Our target was the ribonuclease P protein component from Monoglobus.

Target sequence: MKGIAVLKRNTDFRRLYRQGKSAVTSTLVVYAMPNRQGTDRLGLTAGKKVGCAVKRNRAKRRLRALFADYSIKRLSGSVKKSCDFVIVARAAAVDASPARLRADFETAVSKVIKAAGV

Starting minibinder: DLSDDEKEEYHEELIVLQAEVPDKLESSLKKMIAIAKRIGASKGIVDGLKNAKSASVARMLAVIMMVHLEQ

This is the structural model for those sequences.
């Protein structure tokens, strides 16, 4: 939320879908690709299968919090390449434990960052 | 004619399928072909999916289908 640049436009999401490295888990999907912005940017989506608007917004807040912590740690070390990310909450995210959601998130972001060579 | 709900469901399904393409090309393409026919995608899109040999081509076609659903 605060301190995270946001991807809002459909064309930004489509660029990540088309060109990003991806990882699928039971609770979420992650896309990532390097950018030239000097900071990570995040697009979040949760479809109707996640649930009503309240549940979709809660899923997005949980993922945004995980991403904020991850992005600060990722960029605080040596020279790192900033990336655009798209994260898609899947239906299983609705009832996923905090530990399961974090584990899936960490697995997916590690995989896409390694695949992107950053 | 698809309802707005149906368009959203197919759109979400395409996001997941095209993310799976690098690992599951053939099965993802089969599902994408079924979606393409249900959403009324052009013969060119359906034929492109049937002949796709790479993840890159499959992802391109999936994005085109997503654009179709967003209209």
């Amino acid at each position: 939320m605060k301190g995270i640049a946001v991807l809002k436009r459909n064309t930004d999401f489509r660029r990540l879908y088309r060109q990003g490295k991806s990882a699928v888990t039971s609770t979420l999907v992650v896309y990532a690709m390097p950018n030239r912005q000097g900071t990570d940017r995040l697009g979040l989506t949760a479809g109707k299968k996640v649930g009503c608007a309240v549940k979709r917004n809660r899923a997005k807040r949980r993922l945004r919090a995980l991403f904020a912590d991850y992005s600060i740690k990722r960029l605080s070390g040596s020279v790192k390449k900033s990336c655009d990310f798209v994260i898609v909450a899947r239906a299983a995210a609705v009832d996923a434990s905090p530990a399961r959601l974090r584990a899936d998130f960490e697995t997916a972001v590690s995989k896409v960052i390694k695949a992107a060579g950053v | 004619d698809l309802s707005d709900d149906e368009k959203e469901e197919y759109h979400e399904e395409l996001i997941v399928l095209q993310a799976e393409v690098p690992d599951k090309l053939e099965s993802s393409l089969k599902k994408m072909i079924a979606i393409a026919k249900r959403i009324g995608a052009s013969k060119g899109i359906v034929d492109g999916l049937k002949n796709a040999k790479s993840a890159s081509v499959a992802r391109m076609l999936a994005v085109i289908m997503m654009v179709h659903l967003e209209q």

Every structure and binding effect here, however believable, was computed rather than measured.

## Mutant 1

We began with the binder substitutions E20A+E70S, and predicted binding was much weaker than for the starting design. Binder E20 had rested against target V24, and E70 had formed a salt bridge with target R14. Shorter, neutral side chains may have given up both, but the mutant could not be placed reliably.

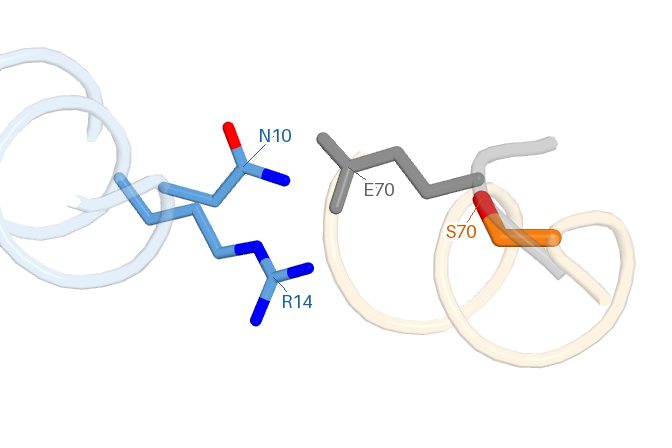
E70S overlaid on the earlier pose, with the old side chain gray, the new one orange, and target N10 and R14 blue. Dashes in these pictures mark polar contacts in a single prediction; the discussion ignores those that don't recur across predictions.

## Mutant 2

Back on the starting design, E12A+D23S+R59Q made predicted binding much weaker. Binder E12 had packed against target G47 and hydrogen-bonded to the K48 backbone, whereas alanine only grazed G47. Binder Q59 lost arginine's hydrogen bonds to target G20 and S22, and S23 lost a faint contact with target K111.

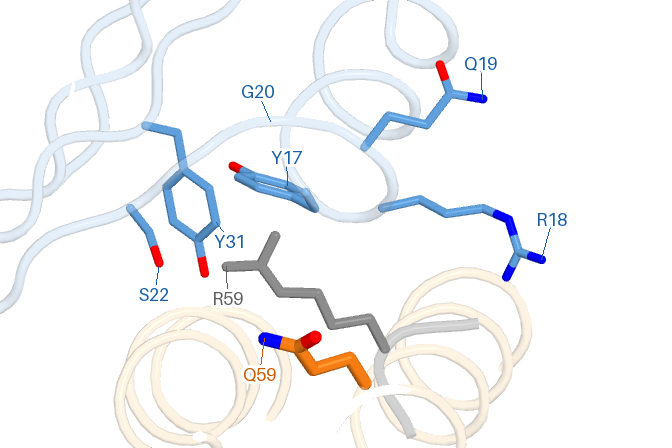
R59Q beside target R18, G20 and S22.

## Mutant 3

With E12V+P22K+R59I, predicted binding was weaker. Binder V12 still packed against target G47, but its nonpolar side chain could not hydrogen-bond to K48. Binder I59 made no lasting contact, and K22 only brushed the target. The binder shifted and found new contacts, apparently too little to compensate.

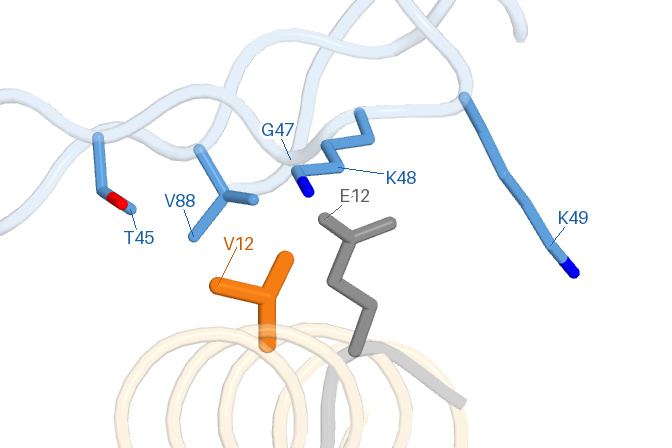
E12V near target G47, K48 and K49.

## Mutant 4

D5E+A19L+E70D gave much weaker predicted binding, with no dependable pose. Binder A19 had sat against target Y31, its backbone hydrogen-bonded to target S22, so leucine may have been too bulky. The other substitutions kept their charge but changed the reach of side chains that had paired with target K48 and R14.

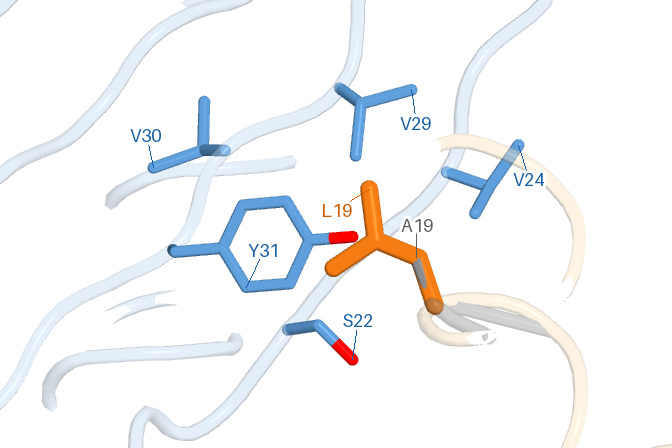
A19L overlaid on the earlier pose, near target S22, V24 and Y31.

## Mutant 5

Next came E8L+A19P, and predicted binding was far weaker. Leucine removed the charge behind binder E8's salt bridge to target K48, while proline tends to disrupt helices. Either could have mattered, but the modelled complex was too uncertain to say.

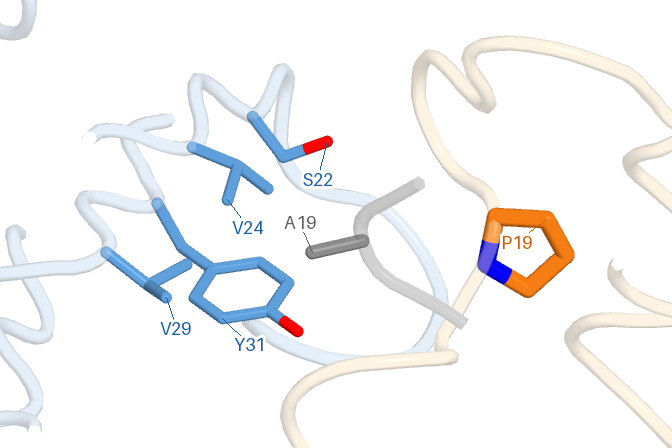
A19P laid onto the earlier pose, with target S22, V29 and Y31.

## Mutant 6

Under R59G+M60Y, predicted binding became much weaker. Binder Y60 packed against target R18, which methionine had hardly reached. However, G59 lost the hydrogen bonds to target G20 and S22, and binder E12 lost its bond to target K48. The added packing seemingly could not cover those losses, and glycine may also have loosened the helix.

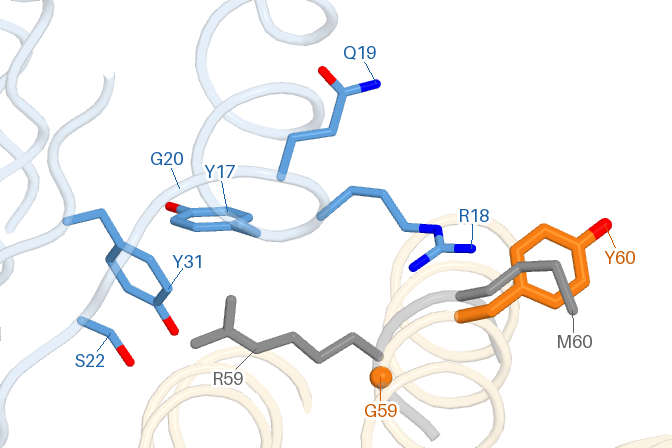
R59G+M60Y beside target R18, G20 and S22.

## Mutant 7

E12D+V16I+M60R made predicted binding stronger. Binder D12 kept the contacts with target G47 and K48 using a shorter side chain, perhaps with less flexibility to lose on binding. Binder I16 and R60 touched the target only lightly, while D5 gained packing against target K48, and binder R59 against target R18. No single substitution could take the credit, and all three went forward in the best design so far.

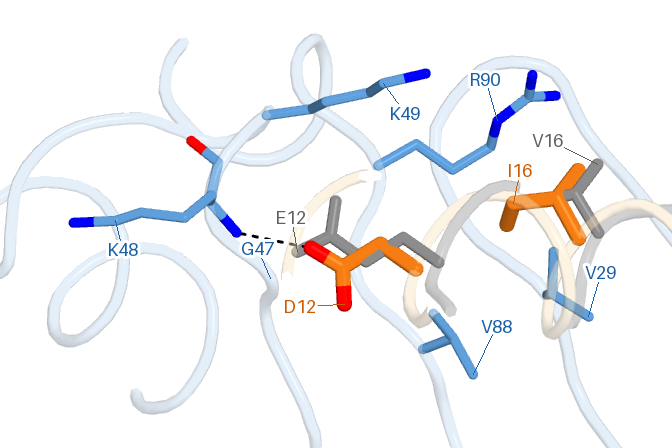
E12D+V16I with target V29, G47, K48, V88 and R90.

## Mutant 8

On that new background, R59Q+V67A led to weaker predicted binding. Binder R59 had packed against target R18 and hydrogen-bonded to Y17, G20 and S22, while binder V67 had leaned on target R14. Neither replacement held a steady contact, probably because both fell short of the surface.

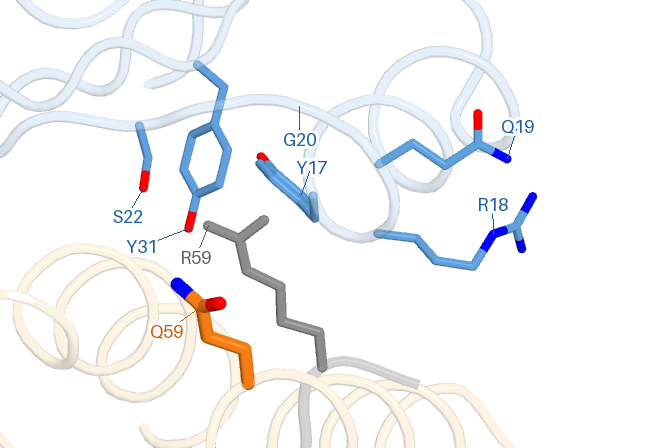
R59Q near target Y17, R18, G20 and S22.

## Mutant 9

For E8G+V63K+E70F, predicted binding was much weaker. Consider target R14: binder F70 packed against it but could not replace the salt bridge, and binder K63 left it, keeping only target R18. Making the binder more positive beside these arginines was probably unfavorable. Binder G8 lost a light touch on target K48, and binder D12 also let go of the target.

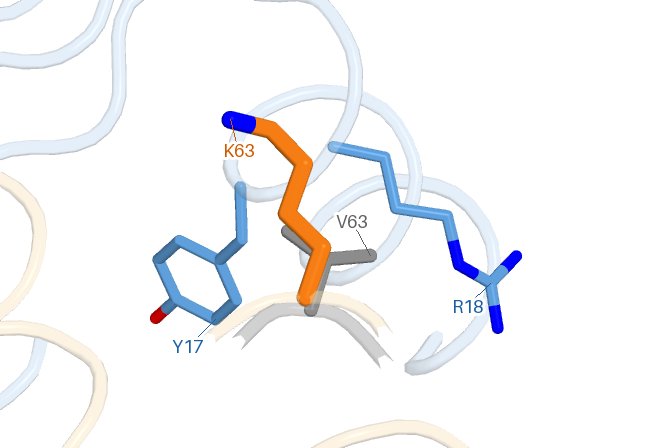
V63K near target Y17 and R18, with the old binder laid onto the new pose.

## Mutant 10

With E20F+H68K, predicted binding was stronger. Binder E20 had only skimmed target V24 in the best design so far, whereas phenylalanine packed against it, a natural hydrophobic pairing. Binder I16 also settled against target V88. Position 68 had no steady target contact before or after, making F20 the likelier contributor, though it was not tested alone. Both substitutions were carried forward.

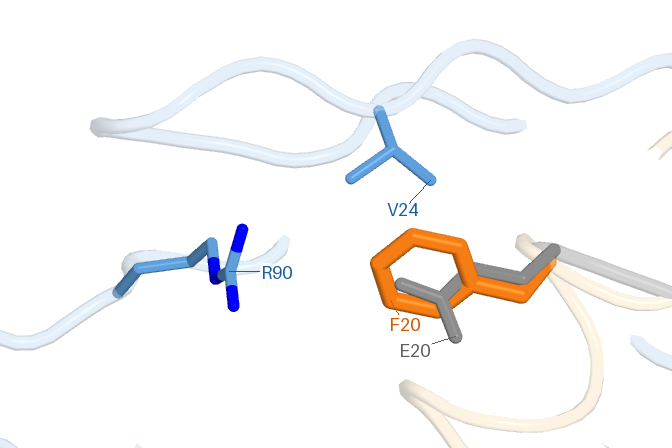
E20F beside target V24 and R90.

## Mutant 11

I16T+M66E left predicted binding far weaker, and the pose unresolved. Binder I16 had packed against target V88, and binder M66 against target Y17. Both substitutions put more polar groups where hydrophobic ones had served, a plausible reason for the loss.

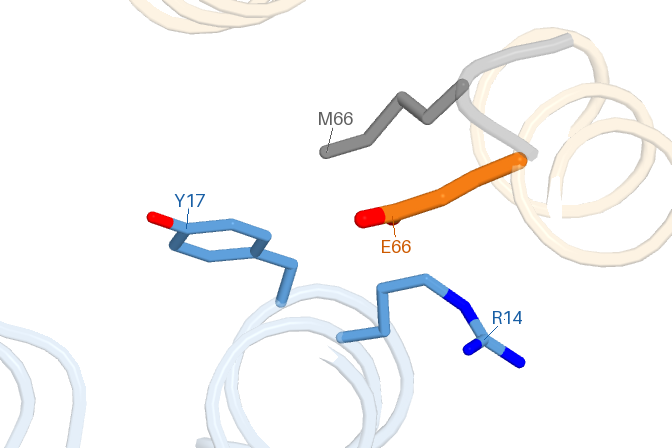
M66E near target R14 and Y17.

## Mutant 12

After E8R+A19R, predicted binding was much weaker. Binder E8 had formed a salt bridge with target K48, which arginine would tend to repel. At binder position 19, arginine may have crowded target S22 and Y31. Without a trustworthy pose, both explanations remained inferences.

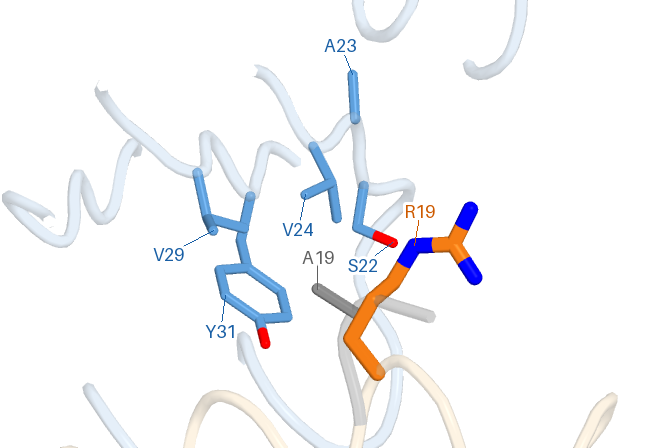
A19R among target S22, V24 and Y31.

## Mutant 13

A19Y+F20Y+R59K produced much weaker predicted binding and no reliable placement. Tyrosine added bulk where binder A19 had approached target Y31, and a hydroxyl where F20 had met target V24. Lysine kept binder R59's charge but lacked its branched hydrogen-bonding tip, which had engaged target G20 and S22.

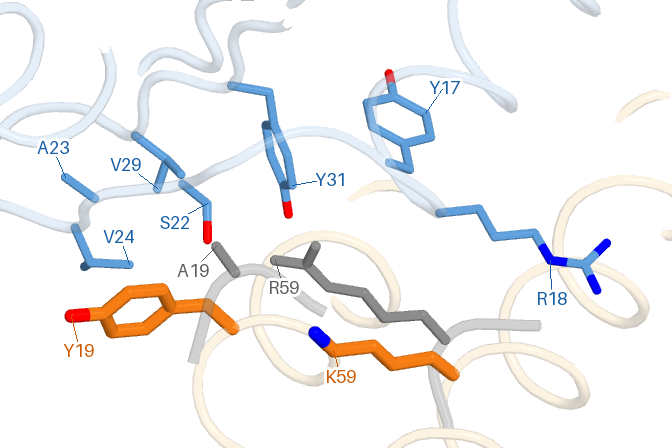
A19Y+R59K with target Y17, R18, S22 and Y31.

## Mutant 14

When A19D+F20D was tried, predicted binding came out far weaker. These binder positions had packed against target Y31 and V24. Short, charged side chains are costly to strip of water, which may explain the result, although the new contacts could not be established.

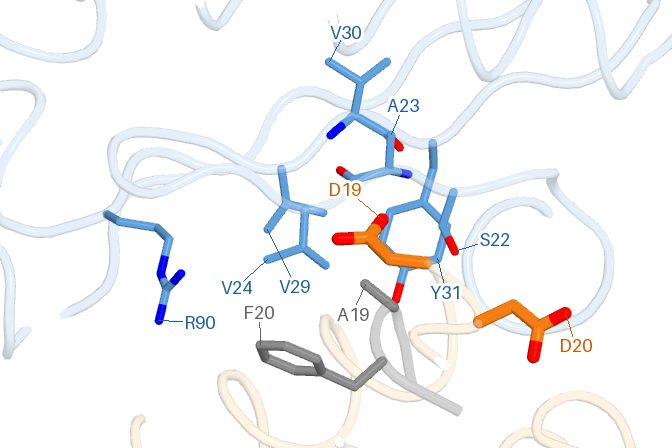
A19D+F20D overlaid on the earlier pose, near target S22, V24 and Y31.

## Mutant 15

E8D+I15Y made predicted binding much weaker, leaving the binder's position uncertain. Binder I15 had nestled against target Y17 and V88, with its backbone hydrogen-bonded to Y31, and tyrosine may not have fitted. Binder D8 may also have been too short to keep the salt bridge to target K48.

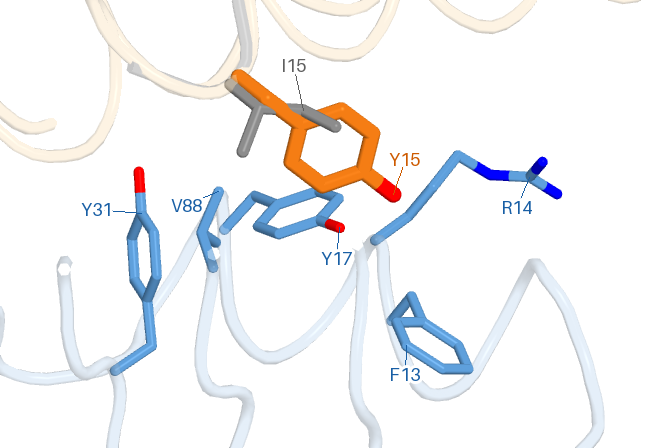
I15Y laid onto the earlier pose, among target Y17, Y31 and V88.

## Mutant 16

For Q18N+F20E, predicted binding was stronger. Binder N18 kept glutamine's hydrogen bond to the target Y17 backbone and added one to Y31. Binder position 20 returned to glutamate yet still packed against target V24, so that contact did not require a ring. Binder V63 gained target Y17, while binder I16 traded target V88 for R90. The new hydrogen bond may have helped, but it was not isolated. Both substitutions were kept.

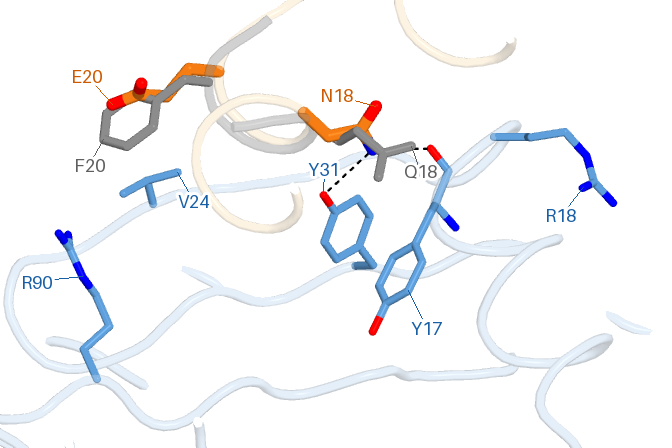
Q18N+F20E with target Y17, V24 and Y31.

## Mutant 17

With I16D+A19E, predicted binding was far weaker, and no convincing pose emerged. Binder I16 had packed against target R90, and binder A19 against target Y31. Any attraction between aspartate and that arginine was presumably outweighed by lost packing, or by glutamate's size and charge.

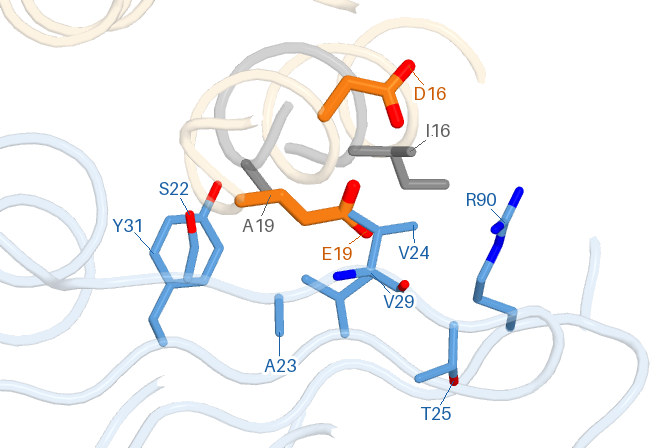
I16D+A19E overlaid on the earlier pose, near target S22, Y31 and R90.

## What the predictions favored

Mutant 16 was the best design overall. It carried E12D+V16I+Q18N+M60R+H68K relative to the start, and its predicted binding was much stronger.

Final sequence: DLSDDEKEEYHDELIILNAEVPDKLESSLKKMIAIAKRIGASKGIVDGLKNAKSASVARRLAVIMMVKLEQ

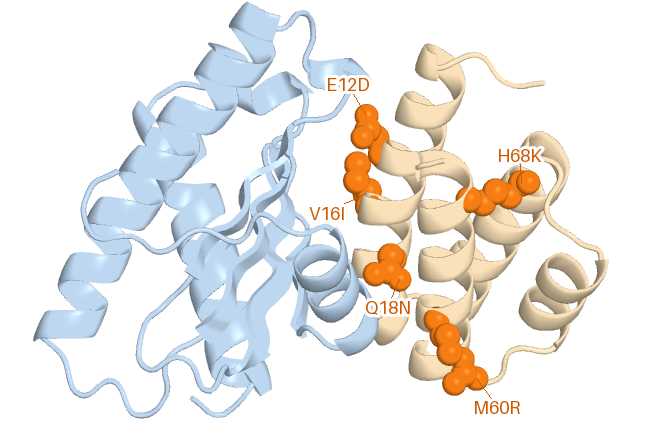
The final complex, with the target pale blue, the binder pale orange, and side chains changed from the start as orange spheres.

So what did this target want? Substitutions always came in groups, so each preference is an inference. On the binder's first helix, the predictions favored acidic residues near target K48, including D5 for a salt bridge and D12 for a hydrogen bond to its backbone. They favored isoleucines at 15 and 16 for packing, and asparagine at 18 to link target Y17 and Y31. Binder position 19 did best as alanine, its backbone close to target S22 and Y31, while position 20 could meet target V24 with glutamate or phenylalanine.

On the binder's fourth helix, they favored R59 for hydrogen bonds to target G20 and S22. Hydrophobic side chains at 63, 66 and 67 covered target R14, Y17 and R18, and binder E70 paired with target R14.

The predictions argued against anything larger than alanine at binder position 19, replacing R59, putting an aromatic ring at 15, making 16, 63 or 66 polar, and removing the acids that faced target K48 and R14.